# Designing a nanobody against an archaeal PRC-barrel protein

The target, a PRC-barrel domain-containing protein from Archaea: MDKEQVRMAIFGREILGNVVVDRTGAVMGSLIDLSFDLNTGLISELLVEVEAGLDPSALPFEHAGRSVKIPGTAVARIAENIHLNV

The starting binder, a nanobody of 124 residues: QVQLVESGGGLVQAGGSLRLSCAASGRTENTYGYGWFRQAPGKEREFVAAISVSDGKTYYADSVKGRFTISRDNAKNTVYLQMNSLKPEDTAVYYCAAKLGIVGATIAERYDYWGQGTQVTVSS

The site lies mostly on target loops, including Asp22 to Val27, Gly53 and Leu54, Leu59 to Phe61, and Val86. The strand residue Met28 and the helical Ser57 and Ala58 complete it. The nanobody approaches with its three binding loops, CDR1, CDR2 and CDR3, and is numbered sequentially rather than by an antibody scheme.

Every structure and binding change here comes from computer prediction, not laboratory measurement. Each candidate is made from, and compared with, the best design so far, called the current lead.

## CDR3 and the neighbouring loops

Problem: Should N30Y/G101Y/V103N, in CDR1 and CDR3, be considered a downgrade from the starting design?

Solution: Yes, a large predicted downgrade, with no reliable bound structure. In the starting design, binder Asn30 makes a backbone hydrogen bond with target Arg23, and Gly101 skims target Asp22 to Thr24. Binder Val103 makes a backbone hydrogen bond with target Asp22 and rests against Ala26, Val27, Met28 and Leu54. A polar asparagine probably suits that greasy patch poorly, but any of the substitutions could be responsible.

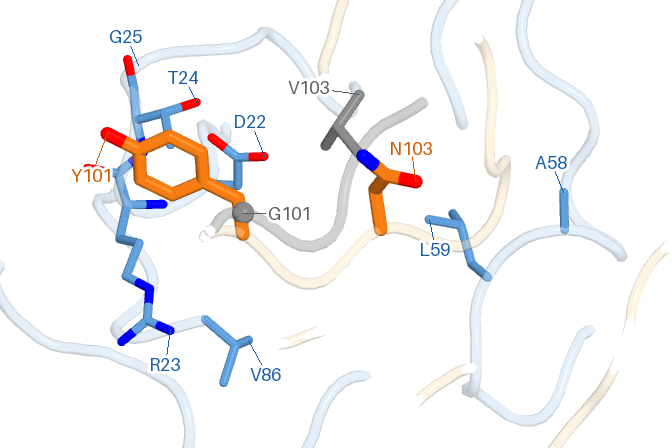
V103N and G101Y laid onto the earlier pose near target Asp22, Arg23 and Thr24, with old side chains gray, new ones orange and target residues blue. Only one of the repeated predictions is pictured each time, with dashes for its possible hydrogen bonds; the text follows the consensus of the predictions, so the two can differ.

Problem: Does L100K, in CDR3, improve binding to the target?

Solution: No; predicted binding is neither better nor worse. Leucine and lysine both only graze target Arg23 and Thr24, so this position seems peripheral enough to accept a charge. Binder Tyr32 picks up contacts with target Arg23, Asn85 and Val86, to no net benefit.

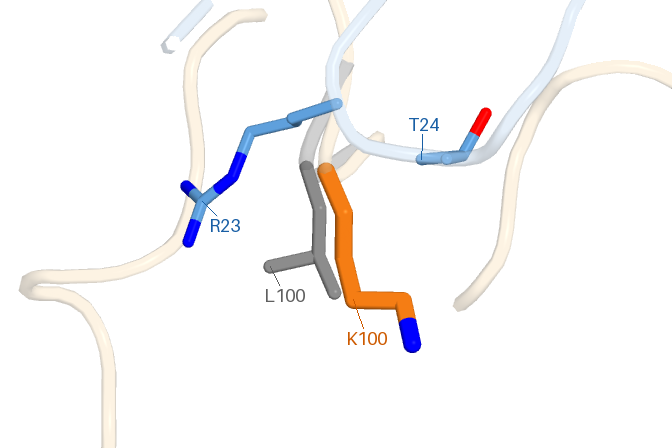
L100K beside target Arg23 and Thr24.

Problem: Does D112G, in CDR3, leave affinity intact?

Solution: No, predicted affinity drops sharply, and the binder's placement becomes uncertain. Binder Asp112 only brushes target Thr24, so contacts do not explain the loss. The aspartate may help hold CDR3 in a shape that flexible glycine cannot maintain.

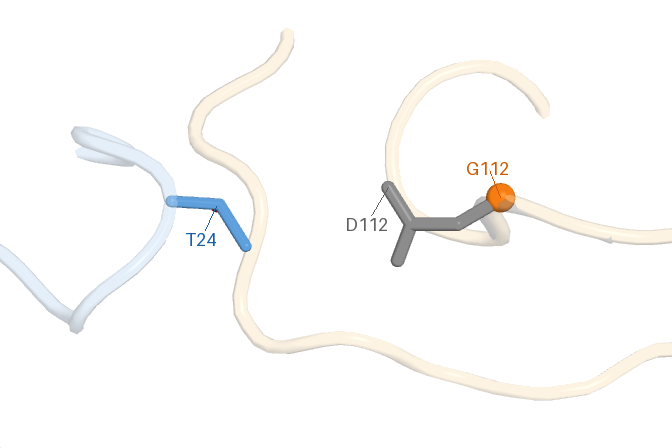
D112G laid onto the earlier pose near target Thr24.

Problem: Is N30D/Y59W/G101N, which alters all three loops, a downgrade from the current lead?

Solution: Yes, a severe one in the prediction, which finds no convincing complex. In the lead, binder Tyr59 lies against target Ala58 and hydrogen-bonds to its backbone. Tryptophan is bulkier and lacks the hydroxyl, while asparagine at binder position 101 adds a side chain close to the target's Asp22 loop. Their effects cannot be separated from that of N30D.

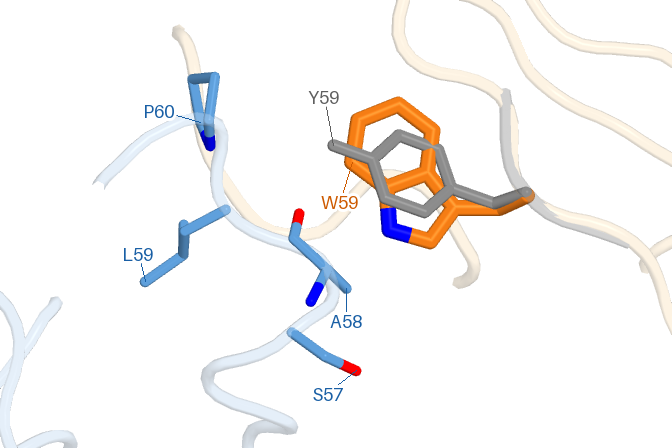
Y59W laid onto the earlier pose near target Ser57 to Pro60.

Problem: Does R110W, in CDR3, represent an improvement?

Solution: No, a major predicted regression, without a dependable pose. Binder Arg110 leans on target Ala26. A rigid indole may not fit where the flexible arginine does, or the charge may support the loop itself.

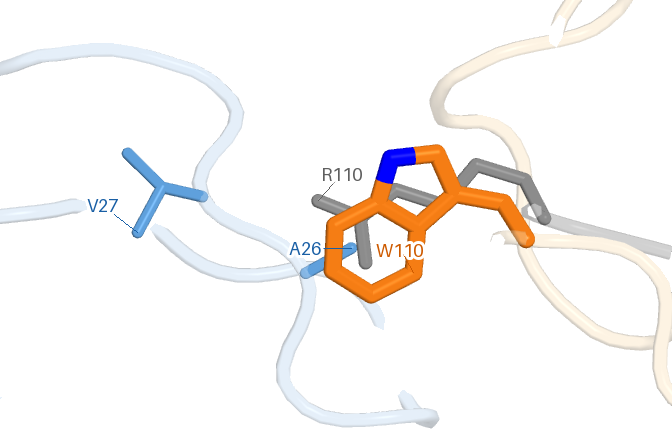
R110W near target Ala26 and Val27.

Problem: Does affinity survive Y59L/V103P/I107L, in CDR2 and CDR3?

Solution: No, predicted affinity falls steeply, and no trustworthy complex emerges. Proline has no backbone NH and restricts the chain, so it could disrupt the backbone hydrogen bond between binder Val103 and target Asp22. However, the candidate also removes the hydroxyl of binder Tyr59 and reshapes Ile107, which grazes target Leu54, so the blame is unassigned.

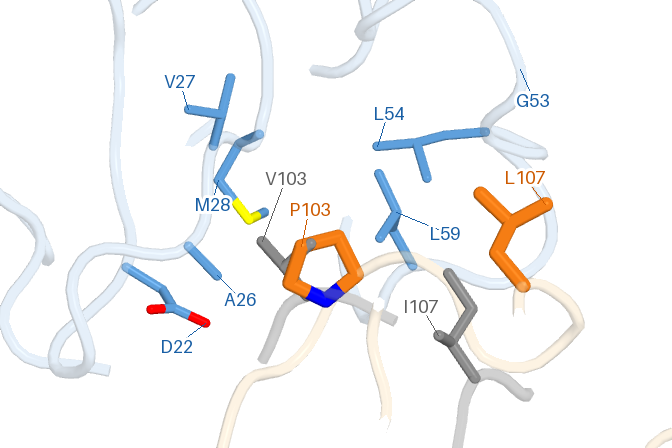
V103P and I107L near target Asp22, Met28 and Leu54.

## The rim around target Arg23 and Ala58

Problem: Should N30D/Y32D/S52R, in CDR1 and CDR2, count as a downgrade?

Solution: No, a predicted upgrade, and it becomes the current lead. Binder Asp30 keeps the backbone hydrogen bond with target Arg23. Binder position 32 gives up its contact with target Pro60, but Arg52 now reaches that proline and hydrogen-bonds to the backbone of Ala58, whereas the short serine had no lasting contact. Binder Ile102 gains contact with target Leu59, while binder Lys57 loses its bonds to the target backbone. Arginine's reach and the added negative charge near Arg23 are both plausible contributors.

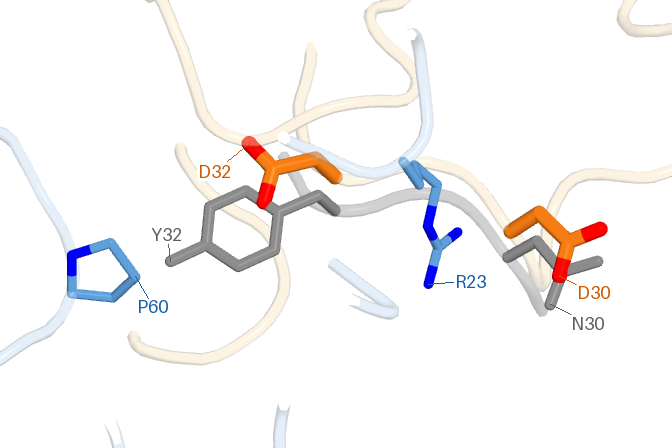
N30D and Y32D with target Arg23 and Pro60.

Problem: Does D30N, restoring the original CDR1 residue, improve binding?

Solution: No; modelled binding is about the same, and the lead keeps Asp30. Both residues make the backbone hydrogen bond with target Arg23, which needs no side-chain charge. This suggests that the previous gain comes from Y32D, S52R or the pair.

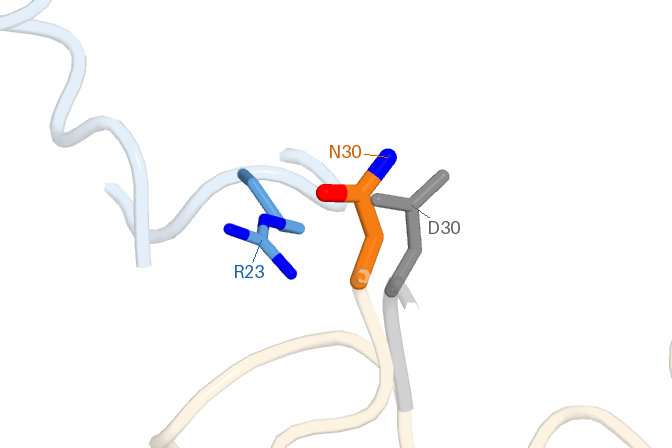
D30N beside target Arg23.

Problem: Does G101A, in CDR3, preserve affinity?

Solution: No, predicted affinity plunges, and the docking becomes unreliable. Binder Gly101 passes close to target Asp22, Arg23, Thr24 and Val86. There may be no room for even a methyl group, or the loop may need backbone angles that only glycine adopts easily. Either could also account for the earlier candidates carrying tyrosine or asparagine here.

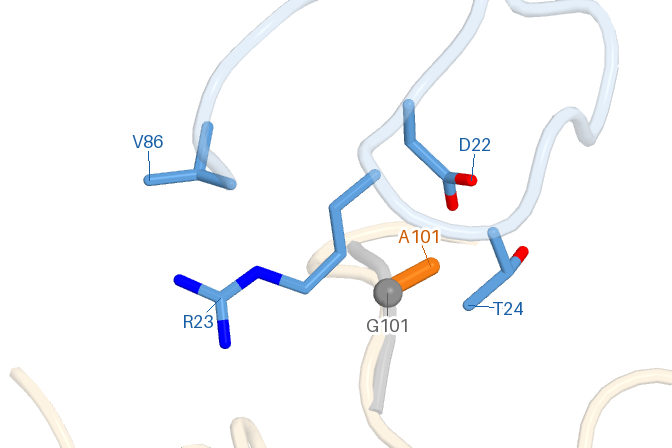
G101A laid onto the earlier pose near target Asp22, Arg23, Thr24 and Val86.

Problem: Is G33Y, in CDR1, a downgrade from the current lead?

Solution: No, a computed upgrade, and it is carried forward. Glycine makes no persistent contact, but binder Tyr33 hydrogen-bonds to the backbone of target Ala58, displacing binder Arg52 and Tyr59 from that role. Binder Arg110 loosens from target Ala26, and binder Asp32 forms a salt bridge with target Arg23. The benefit may come partly from settling CDR1 so that these opposite charges meet.

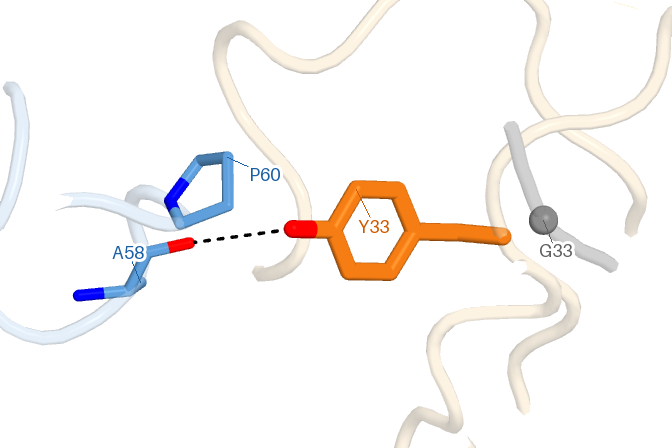
G33Y with target Ala58 and Pro60.

Problem: Does L100Q, in CDR3, bring an improvement?

Solution: No; predicted binding is essentially unchanged, so Leu100 stays. Glutamine, like leucine and lysine, makes only glancing contact with target Arg23 and Thr24. Little seems to depend on this side chain's polarity.

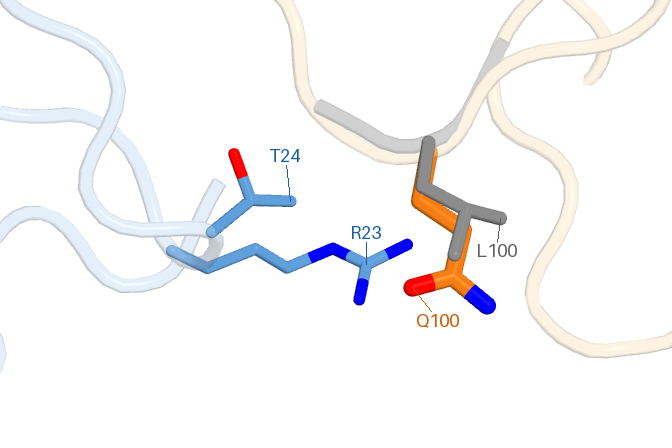
L100Q beside target Arg23 and Thr24.

Problem: Does Y59N, in CDR2, leave affinity where it is?

Solution: No, predicted affinity actually increases greatly, making this the current lead. Binder Tyr59 presses against target Ala58, whereas the smaller asparagine just skims Ser57 and Ala58. Binder Tyr33 also loses its hydrogen bond to Ala58. Lost contacts do not explain a gain, though removing a ring may relieve crowding beside the target's short helix.

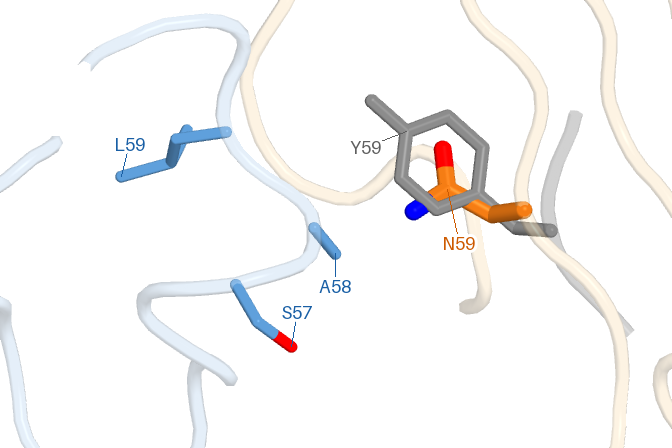
Y59N near target Ser57, Ala58 and Leu59.

## The hydrophobic patch and its borders

Problem: Should T106M, in CDR3, be considered a downgrade?

Solution: Yes, a large predicted downgrade. Binder Thr106 hardly reaches target Ala58, while methionine lies against both Asp55 and Ala58. Binder Tyr33 and Asn59 also engage Ala58 more closely. More contact is not necessarily better: the longer side chain may crowd this edge, or shield the charged Asp55 from water.

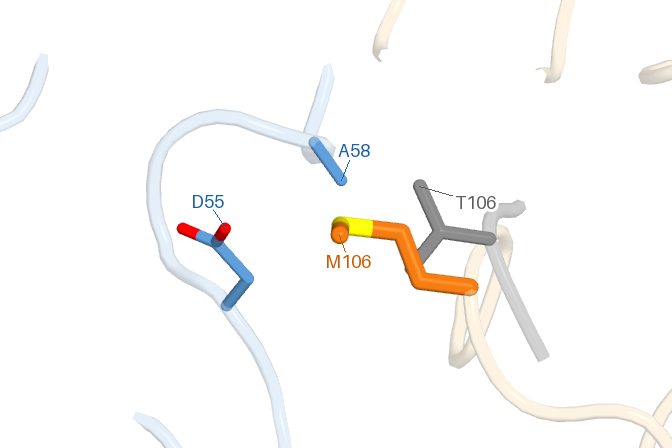
T106M with target Asp55 and Ala58.

Problem: Does L100Y/V103L/I107H, all within CDR3, improve binding?

Solution: No, a steep predicted regression, with no credible bound arrangement. In the lead, binder Leu100 and Ile107 touch the target lightly, while Val103 nestles among target Ala26, Val27, Met28 and Leu54. Enlarging that valine is a natural suspect, although either new ring could also interfere.

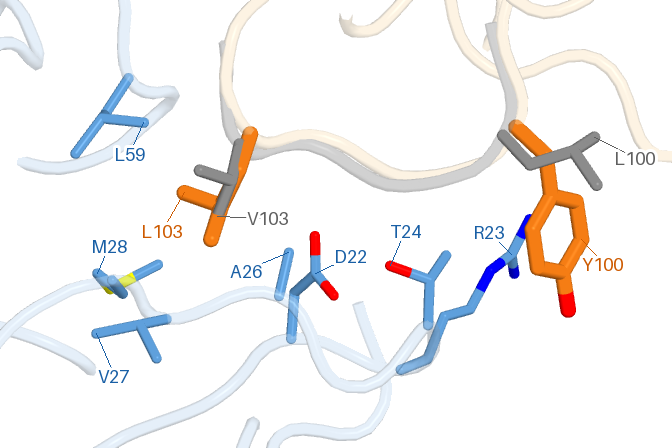
V103L and L100Y near target Asp22 to Thr24 and Ala26 to Met28.

Problem: Does D32N, in CDR1, leave affinity intact?

Solution: No, predicted affinity drops heavily. Asparagine has nearly the shape of aspartate but no charge, and the salt bridge to target Arg23 gives way to faint contact with Arg23 and Val86. Binder Asp30 forms its own salt bridge with Arg23, and Tyr33 regains its bond to target Ala58, without making up the loss. The negative charge apparently matters specifically at position 32.

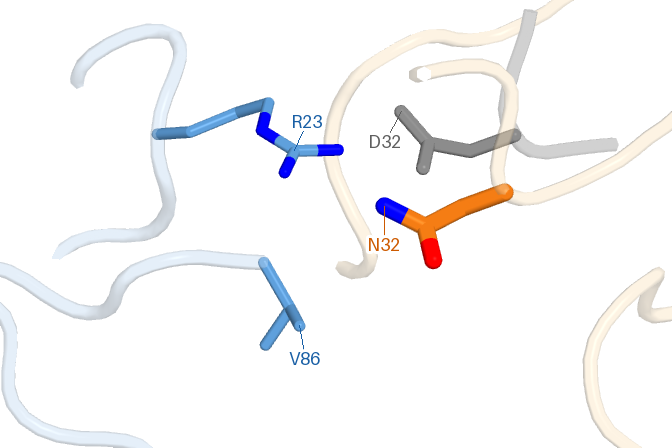
D32N near target Arg23 and Val86.

Problem: Is I107V, in CDR3, a downgrade from the current lead?

Solution: Yes, a plain predicted downgrade. Binder Ile107 just reaches target Gly53 and Leu54, and valine, one carbon shorter, loses steady contact. That light touch may help cover the edge of the hydrophobic patch.

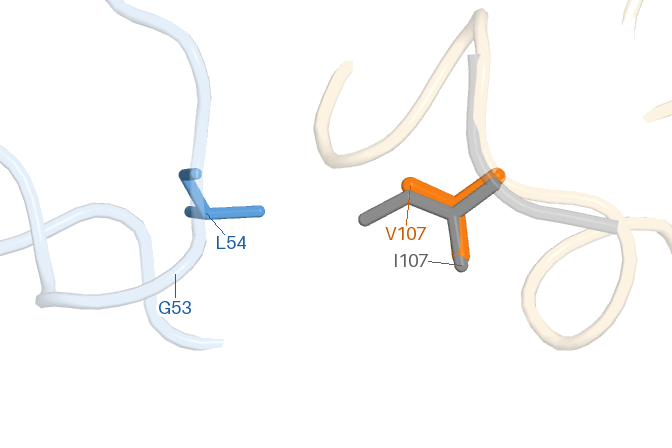
I107V near target Gly53 and Leu54.

Problem: Does Y33W/G101H/R110L, in CDR1 and CDR3, represent an improvement?

Solution: No, a large computed regression that leaves the pose unresolved. In the lead, binder Tyr33 grazes target Ala58 and Pro60, and binder Arg110 grazes target Ala26 and Leu54. Histidine replaces a glycine where even alanine is poorly tolerated, which could suffice, so we learn little about the other substitutions.

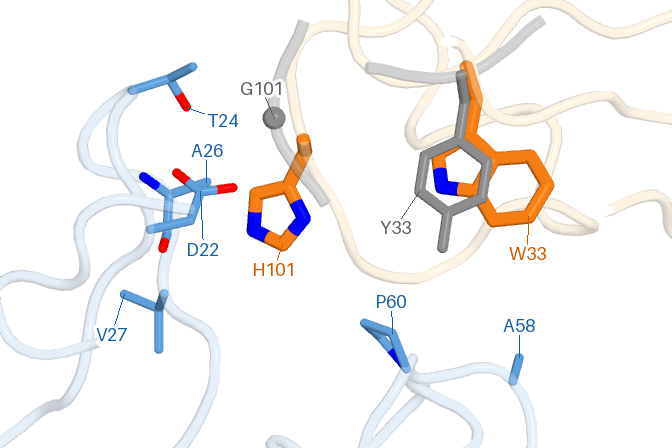
Y33W and G101H near target Asp22, Thr24, Ala58 and Pro60.

Problem: Does affinity hold up under I102L, in CDR3?

Solution: No, predicted affinity falls dramatically, with no secure placement on the target. Binder Ile102 makes a backbone hydrogen bond with target Asp22 and fits among Met28, Pro60, Phe61 and Val86. Leucine has the same size but branches one carbon farther out, so this pocket appears to select for shape as well as hydrophobicity.

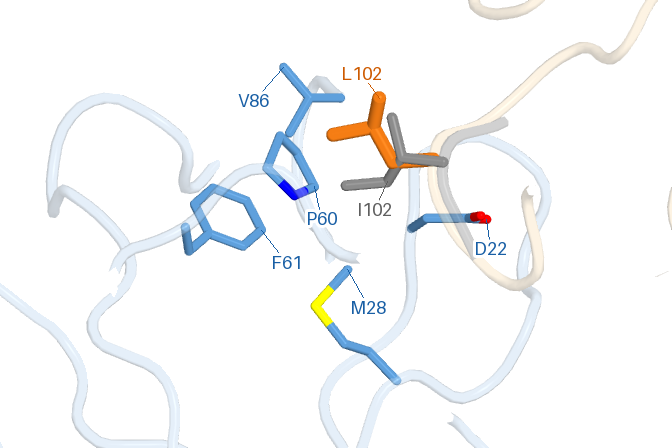
I102L with target Asp22, Met28, Pro60, Phe61 and Val86.

Problem: Should V103L, in CDR3, count as a downgrade?

Solution: Yes, a large predicted downgrade, again without a reliable complex. Leucine probably overfills the space binder Val103 occupies among target Ala26, Val27, Met28 and Leu54, or disturbs its backbone bond with Asp22. This substitution alone could account for the result of L100Y/V103L/I107H.

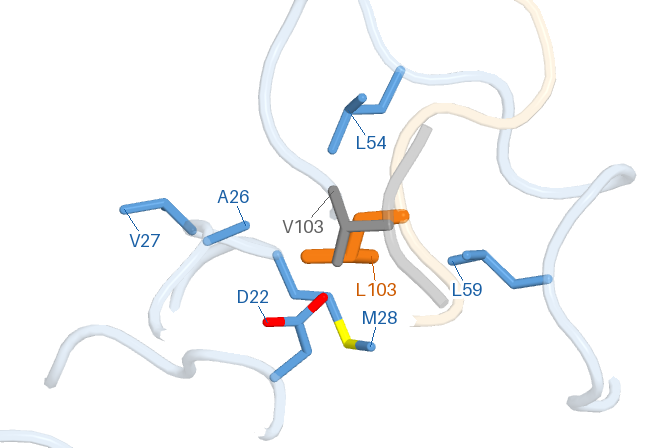
V103L with target Asp22, Ala26, Val27, Met28 and Leu54.

## What the target asks of a binder

The best design carries N30D/Y32D/G33Y/S52R/Y59N. It is predicted to bind far better than the starting nanobody, with a confidently modelled interface.

Its sequence: QVQLVESGGGLVQAGGSLRLSCAASGRTEDTDYYGWFRQAPGKEREFVAAIRVSDGKTNYADSVKGRFTISRDNAKNTVYLQMNSLKPEDTAVYYCAAKLGIVGATIAERYDYWGQGTQVTVSS

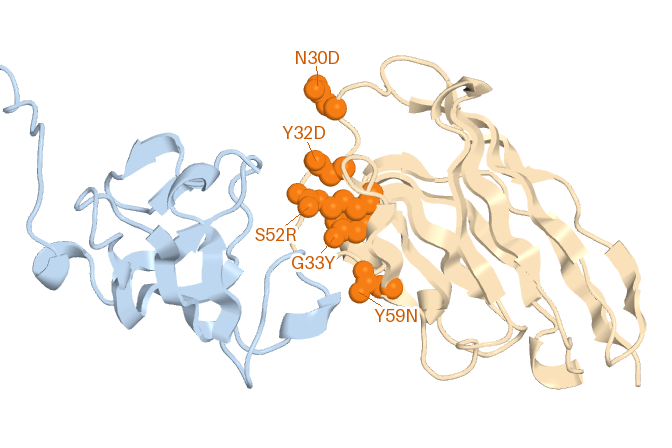
The final complex, with the target pale blue, the binder pale orange and side chains that differ from the start as orange spheres.

The predictions favor an interface centred on binder Ile102 and Val103. Both make backbone hydrogen bonds with target Asp22, and their beta-branched hydrophobic side chains cover the patch around Met28, from Ala26 and Leu54 to Pro60, Phe61 and Val86. Leucine is a poor replacement for either, and the preceding binder position 101 is best left as glycine.

At the rim, the predictions favor aspartate at binder position 32, paired with target Arg23. Position 30 bonds to the same arginine through the backbone and accepts aspartate or asparagine. Near target Ala58 and Pro60, the preferred binder combination is tyrosine at 33, a small polar asparagine at 59, and arginine at 52, which lies against Pro60 but is never tested alone. Binder position 100 tolerates leucine, lysine or glutamine.

The predictions argue against neutralizing binder Asp32, lengthening Thr106 to methionine, shortening Ile107 to valine, or introducing tryptophan at 110 or glycine at 112. Several of these residues scarcely touch the target, so a light contact does not mean that a position is free to change.